Q: What are the starting sequences?
Target, a ketosteroid isomerase homolog: MSDKFDVVETHSRYCDALDRGDADDLVAVFTEDAVWYCEPMGTFEGHQGLRTFCKAVHEMTPGSMRHTTSNHVVDVTGDTARLRCYLTGIVWDAARGVAPQVGGAGRYDAQLVRQDGAWKIRRLDVELYEVGDNLDERLTTS
Binder, a nanobody numbered sequentially along its chain: QVQLVESGGGLVQPGRSLRLSCAASGYTLKNGFLAWYRQAPGKQRELVASINPLDETKYADSVKGRFTISRDNGKNTVYLQMNSLKPEDTAVYYCNVYFYGYWGQGTQVTVSS

Co-folded model of the target and the binder:
Amino acid sequence: MSDKFDVVETHSRYCDALDRGDADDLVAVFTEDAVWYCEPMGTFEGHQGLRTFCKAVHEMTPGSMRHTTSNHVVDVTGDTARLRCYLTGIVWDAARGVAPQVGGAGRYDAQLVRQDGAWKIRRLDVELYEVGDNLDERLTTS
Amino acid sequence: QVQLVESGGGLVQPGRSLRLSCAASGYTLKNGFLAWYRQAPGKQRELVASINPLDETKYADSVKGRFTISRDNGKNTVYLQMNSLKPEDTAVYYCNVYFYGYWGQGTQVTVSS
């Protein structure tokens, strides 16, 4: 029970650090040899790769963004764990008059290890779902 | 706030070349993500090319070897060099900061005899 909460907490800290653009907090939840992967965005390896990723995401979000997650499924085996969940990216931009809206959606598949009494992400795979005009058109035409 | 402005489209004959530009303001393209998409009439929008903060590039199979994405950090601009254009490349081309839903106005590319 507490292991499953701690695994979800580790992933939530990843989302929080990413949303704040805090690269130190971001890498702290990953192992030194971690891999972050999303097919269209590429592969970011180790803490240096993750710092590059964190800076890039922060710079591309001039307004506000929140990586929210749901439907967490956690499997724990000893000192390893797997977390799967959905991602709903919420974006808004008060200066441009853009109200909060879904900017992107997808899923996470994380592999974690217990390291020095803490759960850390060794591998995070991200699948992004298509979000665009044809989704809106599908809702209005079907 | 991010603004993306596409330019460089036009009407060209098959086999010719065009270079599209995506100029950004409110977003520093150095070490950033950017992708080119296209949408032909009656078709779904499709990914054409992308570049990531490590300058790694990816291409749709239909354009590999003909199109090249590149970045000029001094001008905060991303380019799509389109060589050996074919009628099936006819579409509105959009640049996008991947996965955030901010779309430019697009630029029309028409390839016909």

A: The target site spans strand residues Glu39 to Phe44 and a helix carrying Ala56 and Met60. The binder starts with Phe33 of CDR1 between them, CDR2 along the strand, and CDR3 against Met41 and Met60. The structures and binding effects here, however plausible, are computed rather than measured.

Q: Would asparagine in place of both Lys58 and Tyr98, phenylalanine in place of Tyr100 and valine in place of Gly101 make predicted binding worse or better?

A: Better, and this variant becomes the current lead. The binder shifts, and its Asn98 hydrogen-bonds to the backbone of target Met60, whereas tyrosine lay against Pro40 and Met41. Phe100 moves to target Leu139, and Val101 only grazes the surface. Position 58, in CDR2, loses its salt bridge to target Glu39, so that pairing seems dispensable. No single change can take the credit.

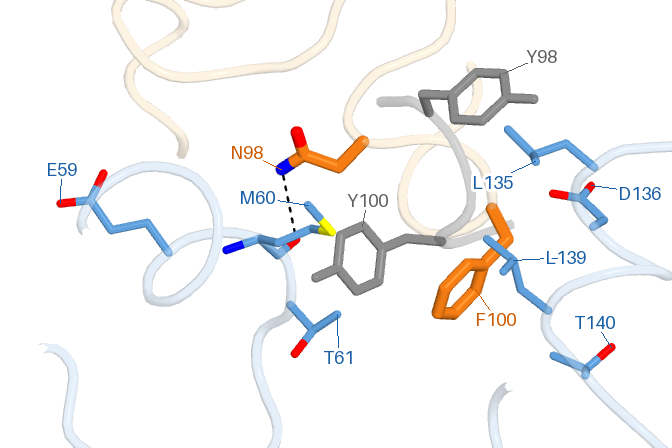
Phenylalanine in place of Tyr100 and asparagine in place of Tyr98 near target Met60 and Leu139, with old side chains gray, new ones orange and target residues blue. The close-ups each come from a single predicted structure, whose polar contacts are dashed; the discussion ignores those that don't recur across predictions.

Q: Is isoleucine in place of Phe100 an upgrade over the current lead?

A: No, it's a predicted downgrade. This CDR3 residue leaves target Leu139 for Met65, Gly103 and Gly104, and the binder's Glu56 loses its hydrogen bond to target Thr43. A flat ring may seat the loop better than a branched chain.

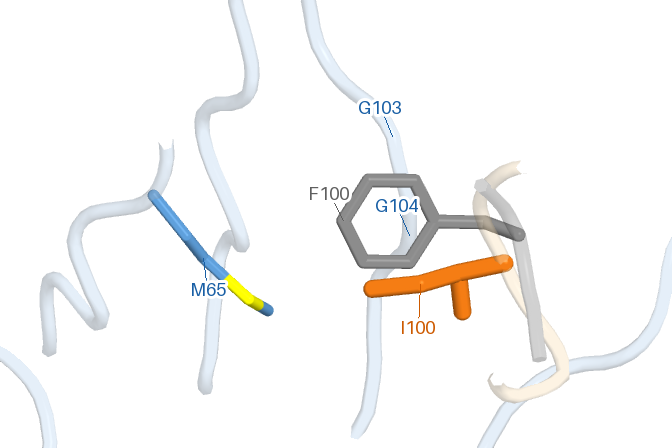
Isoleucine in place of Phe100, with target Met65, Gly103 and Gly104.

Q: Do tyrosine in place of Phe33 and isoleucine in place of Tyr102 leave binding unchanged?

A: No, predicted binding falls sharply, and no reliable pose emerges. Phe33 sits among target Met41, Phe44, Ala56 and Met60, where a hydroxyl could be costly to bury. Tyr102, in CDR3, only skims the target, but either change could be responsible.

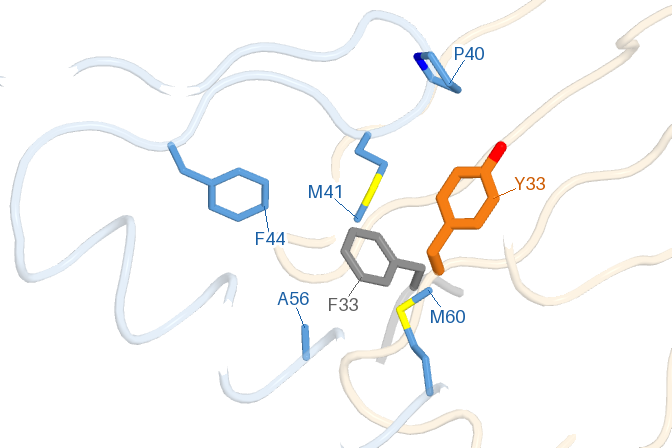
Tyrosine in place of Phe33, with target Met41, Phe44, Ala56 and Met60.

Q: Would serine in place of Glu56 weaken or strengthen binding?

A: Weaken it, by prediction. Glutamate at this CDR2 position hydrogen-bonds to the backbone of target Thr43. Serine holds no lasting contact as the binder shifts, perhaps falling short of the strand in this pose.

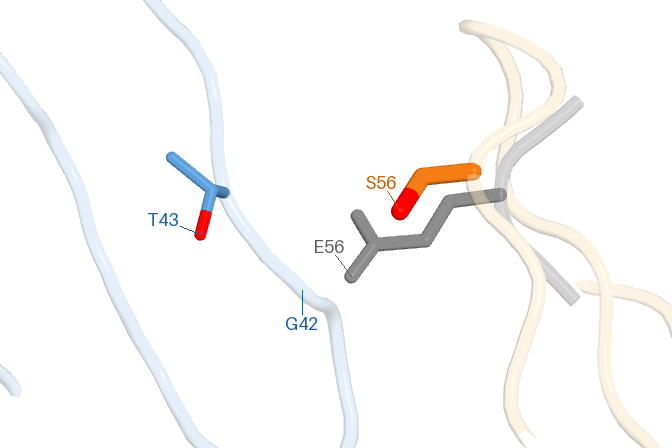
Serine in place of Glu56, with target Gly42 and Thr43.

Q: Are aspartate in place of Glu56 and proline in place of Phe99 an upgrade?

A: No, they're a sideways move in the prediction, so the current lead stays. Aspartate loses the bond to target Thr43. Proline, in CDR3, keeps target Met41 and trades Pro40 and Met60 for Leu128, while the binder's Phe33, Leu47 and Ser50 gain contacts. Gains and losses may cancel.

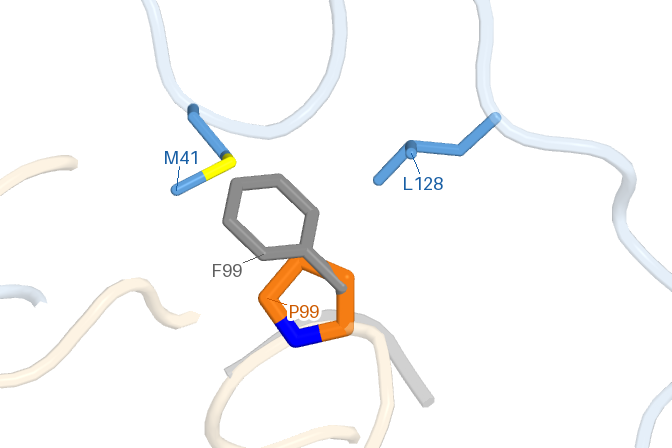
Proline in place of Phe99, with target Met41 and Leu128.

Q: Is binding unchanged with glutamine in place of Asn52, tyrosine in place of Pro53, serine in place of Phe99 and leucine in place of Val101?

A: No, computed binding drops steeply, with no dependable pose. In the current lead, CDR2's Asn52 bonds to the backbone of target Met41, Pro53 rests on target Phe44, and Phe99 covers both target methionines, 41 and 60. Disturbing these together may remove too much support.

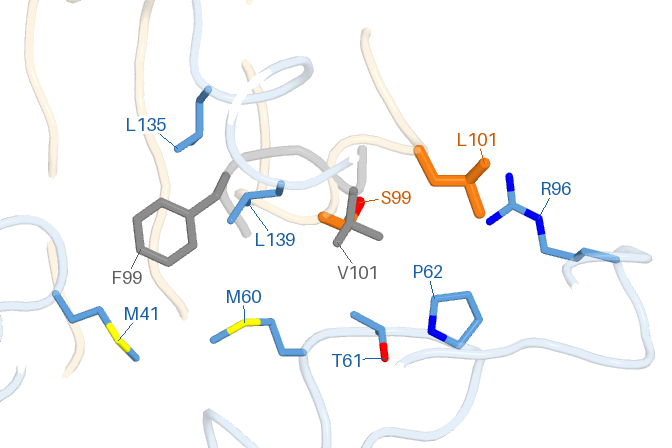
Leucine in place of Val101 and serine in place of Phe99, near target Met41, Met60 and Pro62.

Q: Would asparagine in place of Phe33 make binding worse or better?

A: Far worse, as modelled, and the pose becomes uncertain. This lone change puts a small polar amide where a ring fills the hydrophobic patch around target Met41 and Phe44. That suggests Phe33 is an anchor.

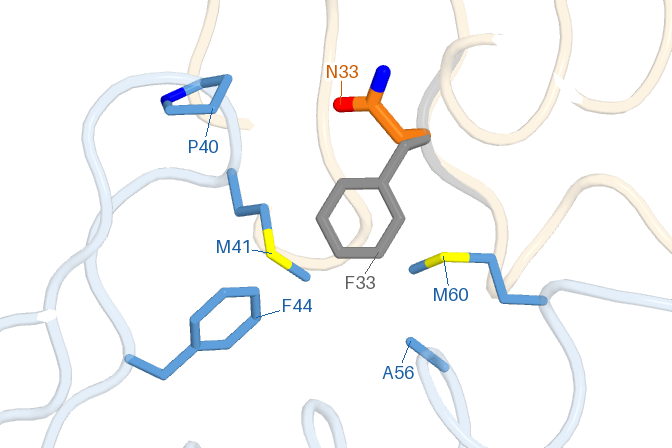
Asparagine in place of Phe33, with target Met41, Phe44, Ala56 and Met60.

Q: Do aspartate in place of Asn98 and phenylalanine in place of Tyr102 improve on the current lead?

A: No, they're a large predicted downgrade. Aspartate still touches target Met60 but loses the backbone hydrogen bond, plausibly because it lacks asparagine's donor group. Phe102 settles against target Pro62, and its share of the loss is unclear.

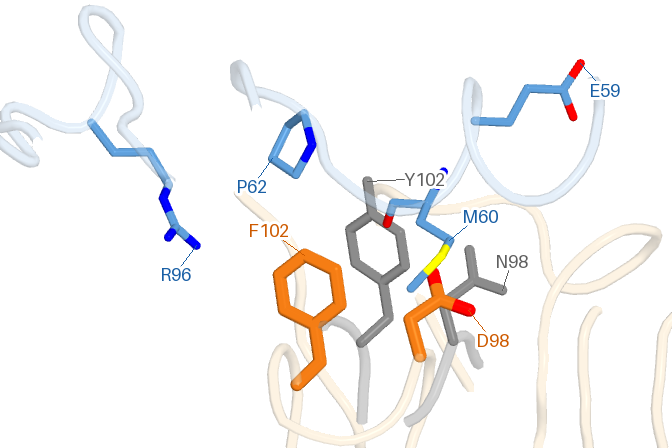
Aspartate in place of Asn98 and phenylalanine in place of Tyr102, near target Met60 and Pro62.

Q: Does binding hold steady with histidine in place of both Tyr27 and Asn31, isoleucine in place of Pro53 and leucine in place of Phe99?

A: No, it is predicted to fall a long way, with no trustworthy pose. In the current lead, CDR1's Tyr27 brushes target Glu59 and Asn31 meets target Lys55 and Ala56. Losing Pro53 might loosen CDR2 over target Phe44, but the four effects can't be separated.

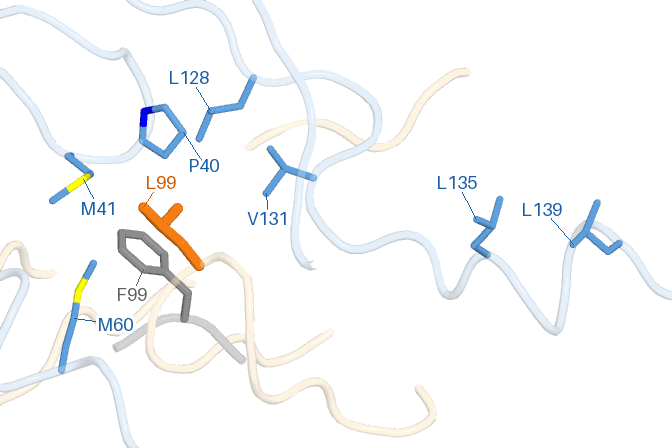
Leucine in place of Phe99, with target Pro40, Met41, Met60 and Leu128.

Q: Would isoleucine in place of Leu29 and leucine in place of Phe99 hurt or help?

A: They help predicted binding, and both carry forward in the current lead. Leu99 keeps the ring's contacts with target Pro40, Met41 and Met60 and adds Leu128, perhaps because a flexible chain fits more closely. The binder shifts, bringing its Phe33 onto target Val57. Position 29, in CDR1, has no lasting contact either way, though it could shape its loop.

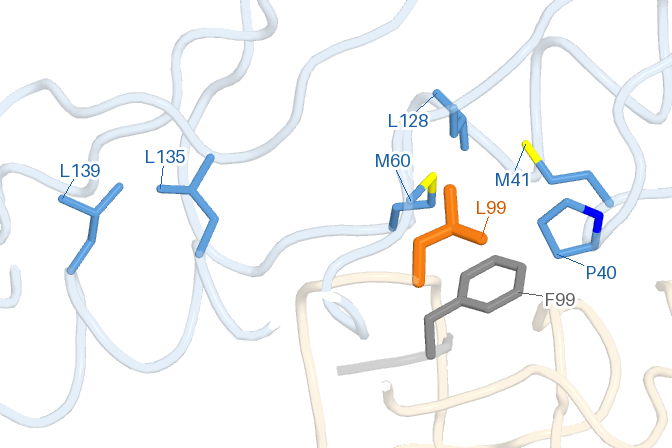
Leucine in place of Phe99, with target Pro40, Met41, Met60 and Leu128.

Q: Is it an upgrade to have glutamine in place of Asn52, aspartate in place of Glu56, valine in place of Leu99 and phenylalanine in place of Val101?

A: No, it's a steep computed downgrade. Gln52 keeps the bond to target Met41 but leaves Phe44, Asp56 loses Thr43, and Val99 retains only Met41. Phe101 reaches target Pro62, Met65 and Val91, which apparently can't make up for those losses.

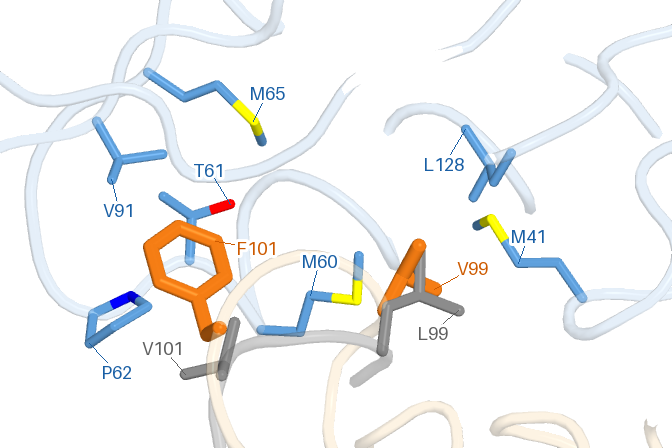
Phenylalanine in place of Val101 and valine in place of Leu99, near target Met41, Pro62, Met65 and Val91.

Q: Does glutamate in place of Ser50 leave binding unchanged?

A: No, predicted binding plunges, and no clear pose remains. This CDR2 serine lies against target Pro40 and hydrogen-bonds to its backbone. Glutamate probably crowds that spot and brings negative charge close to target Glu39.

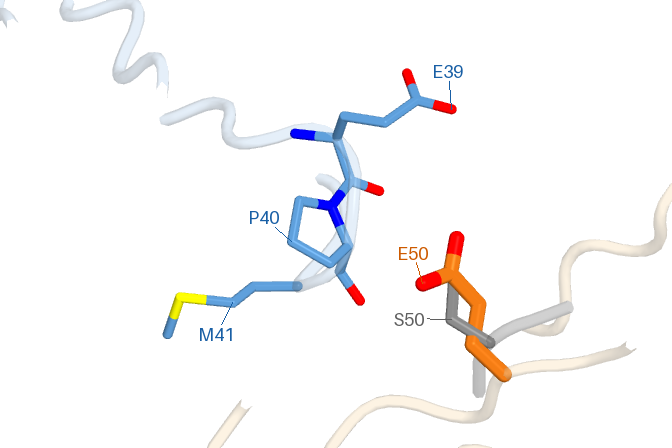
Glutamate in place of Ser50, with target Glu39, Pro40 and Met41.

Q: Would phenylalanine in place of Leu54 and leucine in place of Tyr102 make binding worse or better?

A: Much worse, in the prediction. Phe54, in CDR2, touches target Phe44 and Thr52 just as leucine does, but the binder shifts and its Glu56 loses some hold on Gly42 and Thr43. Leu102 loses tyrosine's faint contacts. These differences don't clearly explain so large a drop.

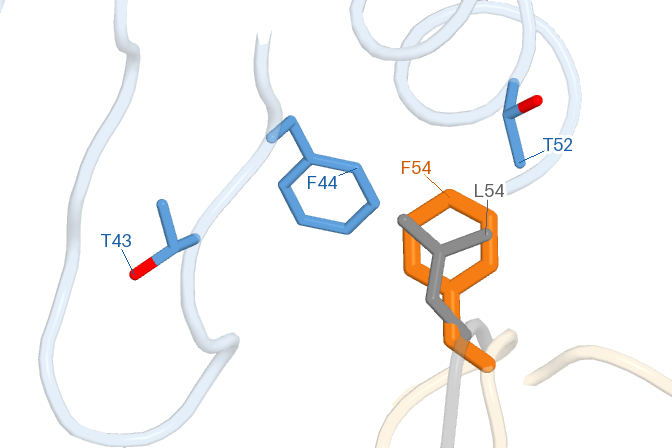
Phenylalanine in place of Leu54, with target Thr43, Phe44 and Thr52.

Q: Are tyrosine in place of Leu54 and tryptophan in place of Leu99 an upgrade?

A: No, they're a major predicted downgrade, without a credible pose. Both leucines fit against hydrophobic target surfaces, at Phe44 and around Met41, and either larger ring might be too bulky.

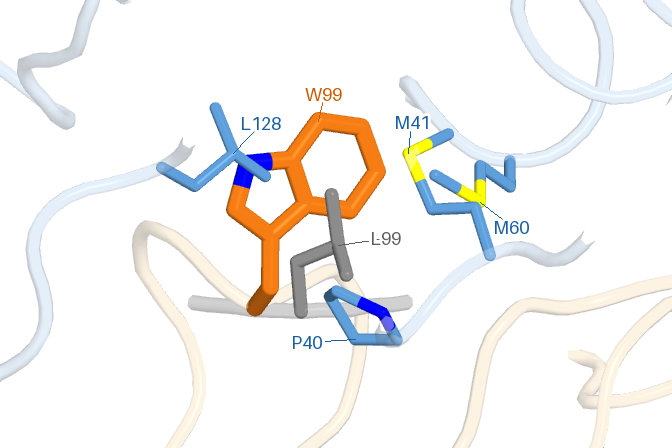
Tryptophan in place of Leu99, with target Pro40, Met41, Met60 and Leu128.

Q: On the current lead, does serine in place of Glu56 leave binding unchanged?

A: No, predicted binding goes up, and this variant becomes the current lead. Serine keeps only the backbone bond to target Thr43, but the binder's Ser50 and Asn58 gain bonds to the backbone of target Glu39, and its Asn52 gains one to that of Thr43. The same change hurts before Ile29 and Leu99 arrive, so their altered pose may be what lets a small residue draw CDR2 closer.

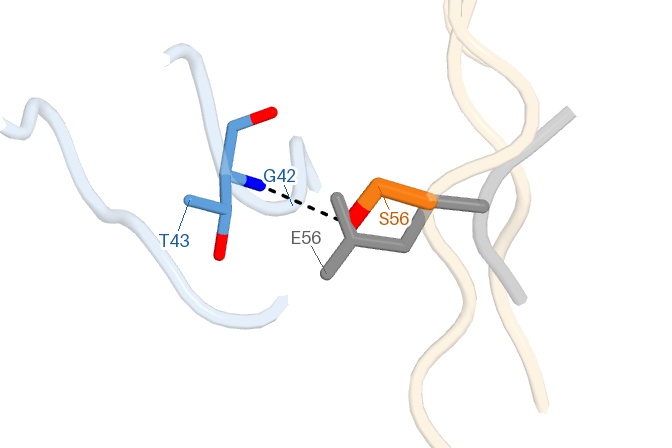
Serine in place of Glu56, with target Gly42 and Thr43.

Q: Would aspartate in place of Ser56, valine in place of Leu99, tyrosine in place of Phe100 and proline in place of Tyr102 weaken or strengthen binding?

A: Weaken it greatly, as computed. Asp56 only brushes target Thr43, and the new backbone bonds from the binder's Ser50 and Asn52 disappear. Val99 leaves the target methionines, Tyr100 keeps just Val91, and Pro102 makes no lasting contact. Both loops appear to lose their grip.

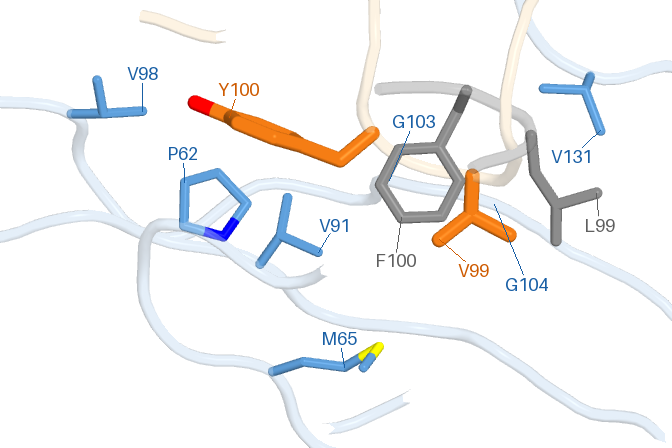
Tyrosine in place of Phe100 and valine in place of Leu99, near target Val91, Gly103 and Gly104.

Q: Is it an upgrade to have lysine in place of Asn31, aspartate in place of Ser56, tyrosine in place of Leu99 and leucine in place of Tyr102?

A: No, it's a large predicted downgrade. Tyr99 gains a hydrogen bond to target His67 but gives up Pro40 and Met60. Lys31 and Leu102 contribute little contact, and Asp56 loses the bond to target Thr43. The thinner bonding along the strand may outweigh the gain.

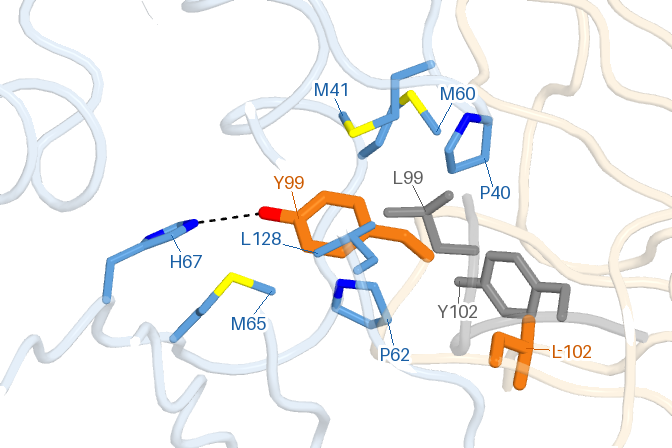
Tyrosine in place of Leu99 and leucine in place of Tyr102, near target Met41, Met60 and His67.

Q: Which design comes out best?

A: The one carrying Ile29, Ser56, Asn58, Asn98, Leu99, Phe100 and Val101. It is predicted to bind far better than the start, with a confidently modelled interface.
Its sequence: QVQLVESGGGLVQPGRSLRLSCAASGYTIKNGFLAWYRQAPGKQRELVASINPLDSTNYADSVKGRFTISRDNGKNTVYLQMNSLKPEDTAVYYCNVNLFVYWGQGTQVTVSS

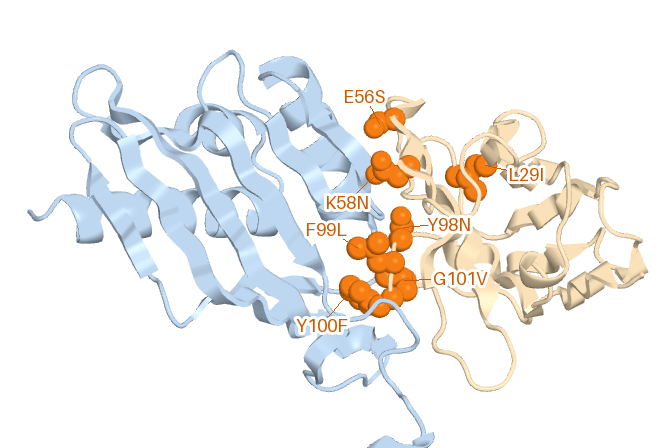
The final complex, with the target pale blue, the binder pale orange and side chains that differ from the start as orange spheres.

Q: What does this target want from a binder?

A: The predictions favor hydrophobic side chains of the right size: Phe33 against target Met41 and Phe44, Pro53 and Leu54 on Phe44, Leu99 across both methionines, and Phe100 by Val91. They also favor small, neutral hydrogen bonders. Ser50, Asn52, Asn58 and, once the pose allows, Ser56 bond to the target backbone from Glu39 to Thr43, while Asn98 bonds to that of Met60.

The clearest things to avoid are a small polar residue at binder position 33, glutamate at 50 and isoleucine at 100. Rings at 54, aspartate at 98, valine, tyrosine or tryptophan at 99, and replacements for Tyr102 also look unfavorable, though they appear only alongside other changes.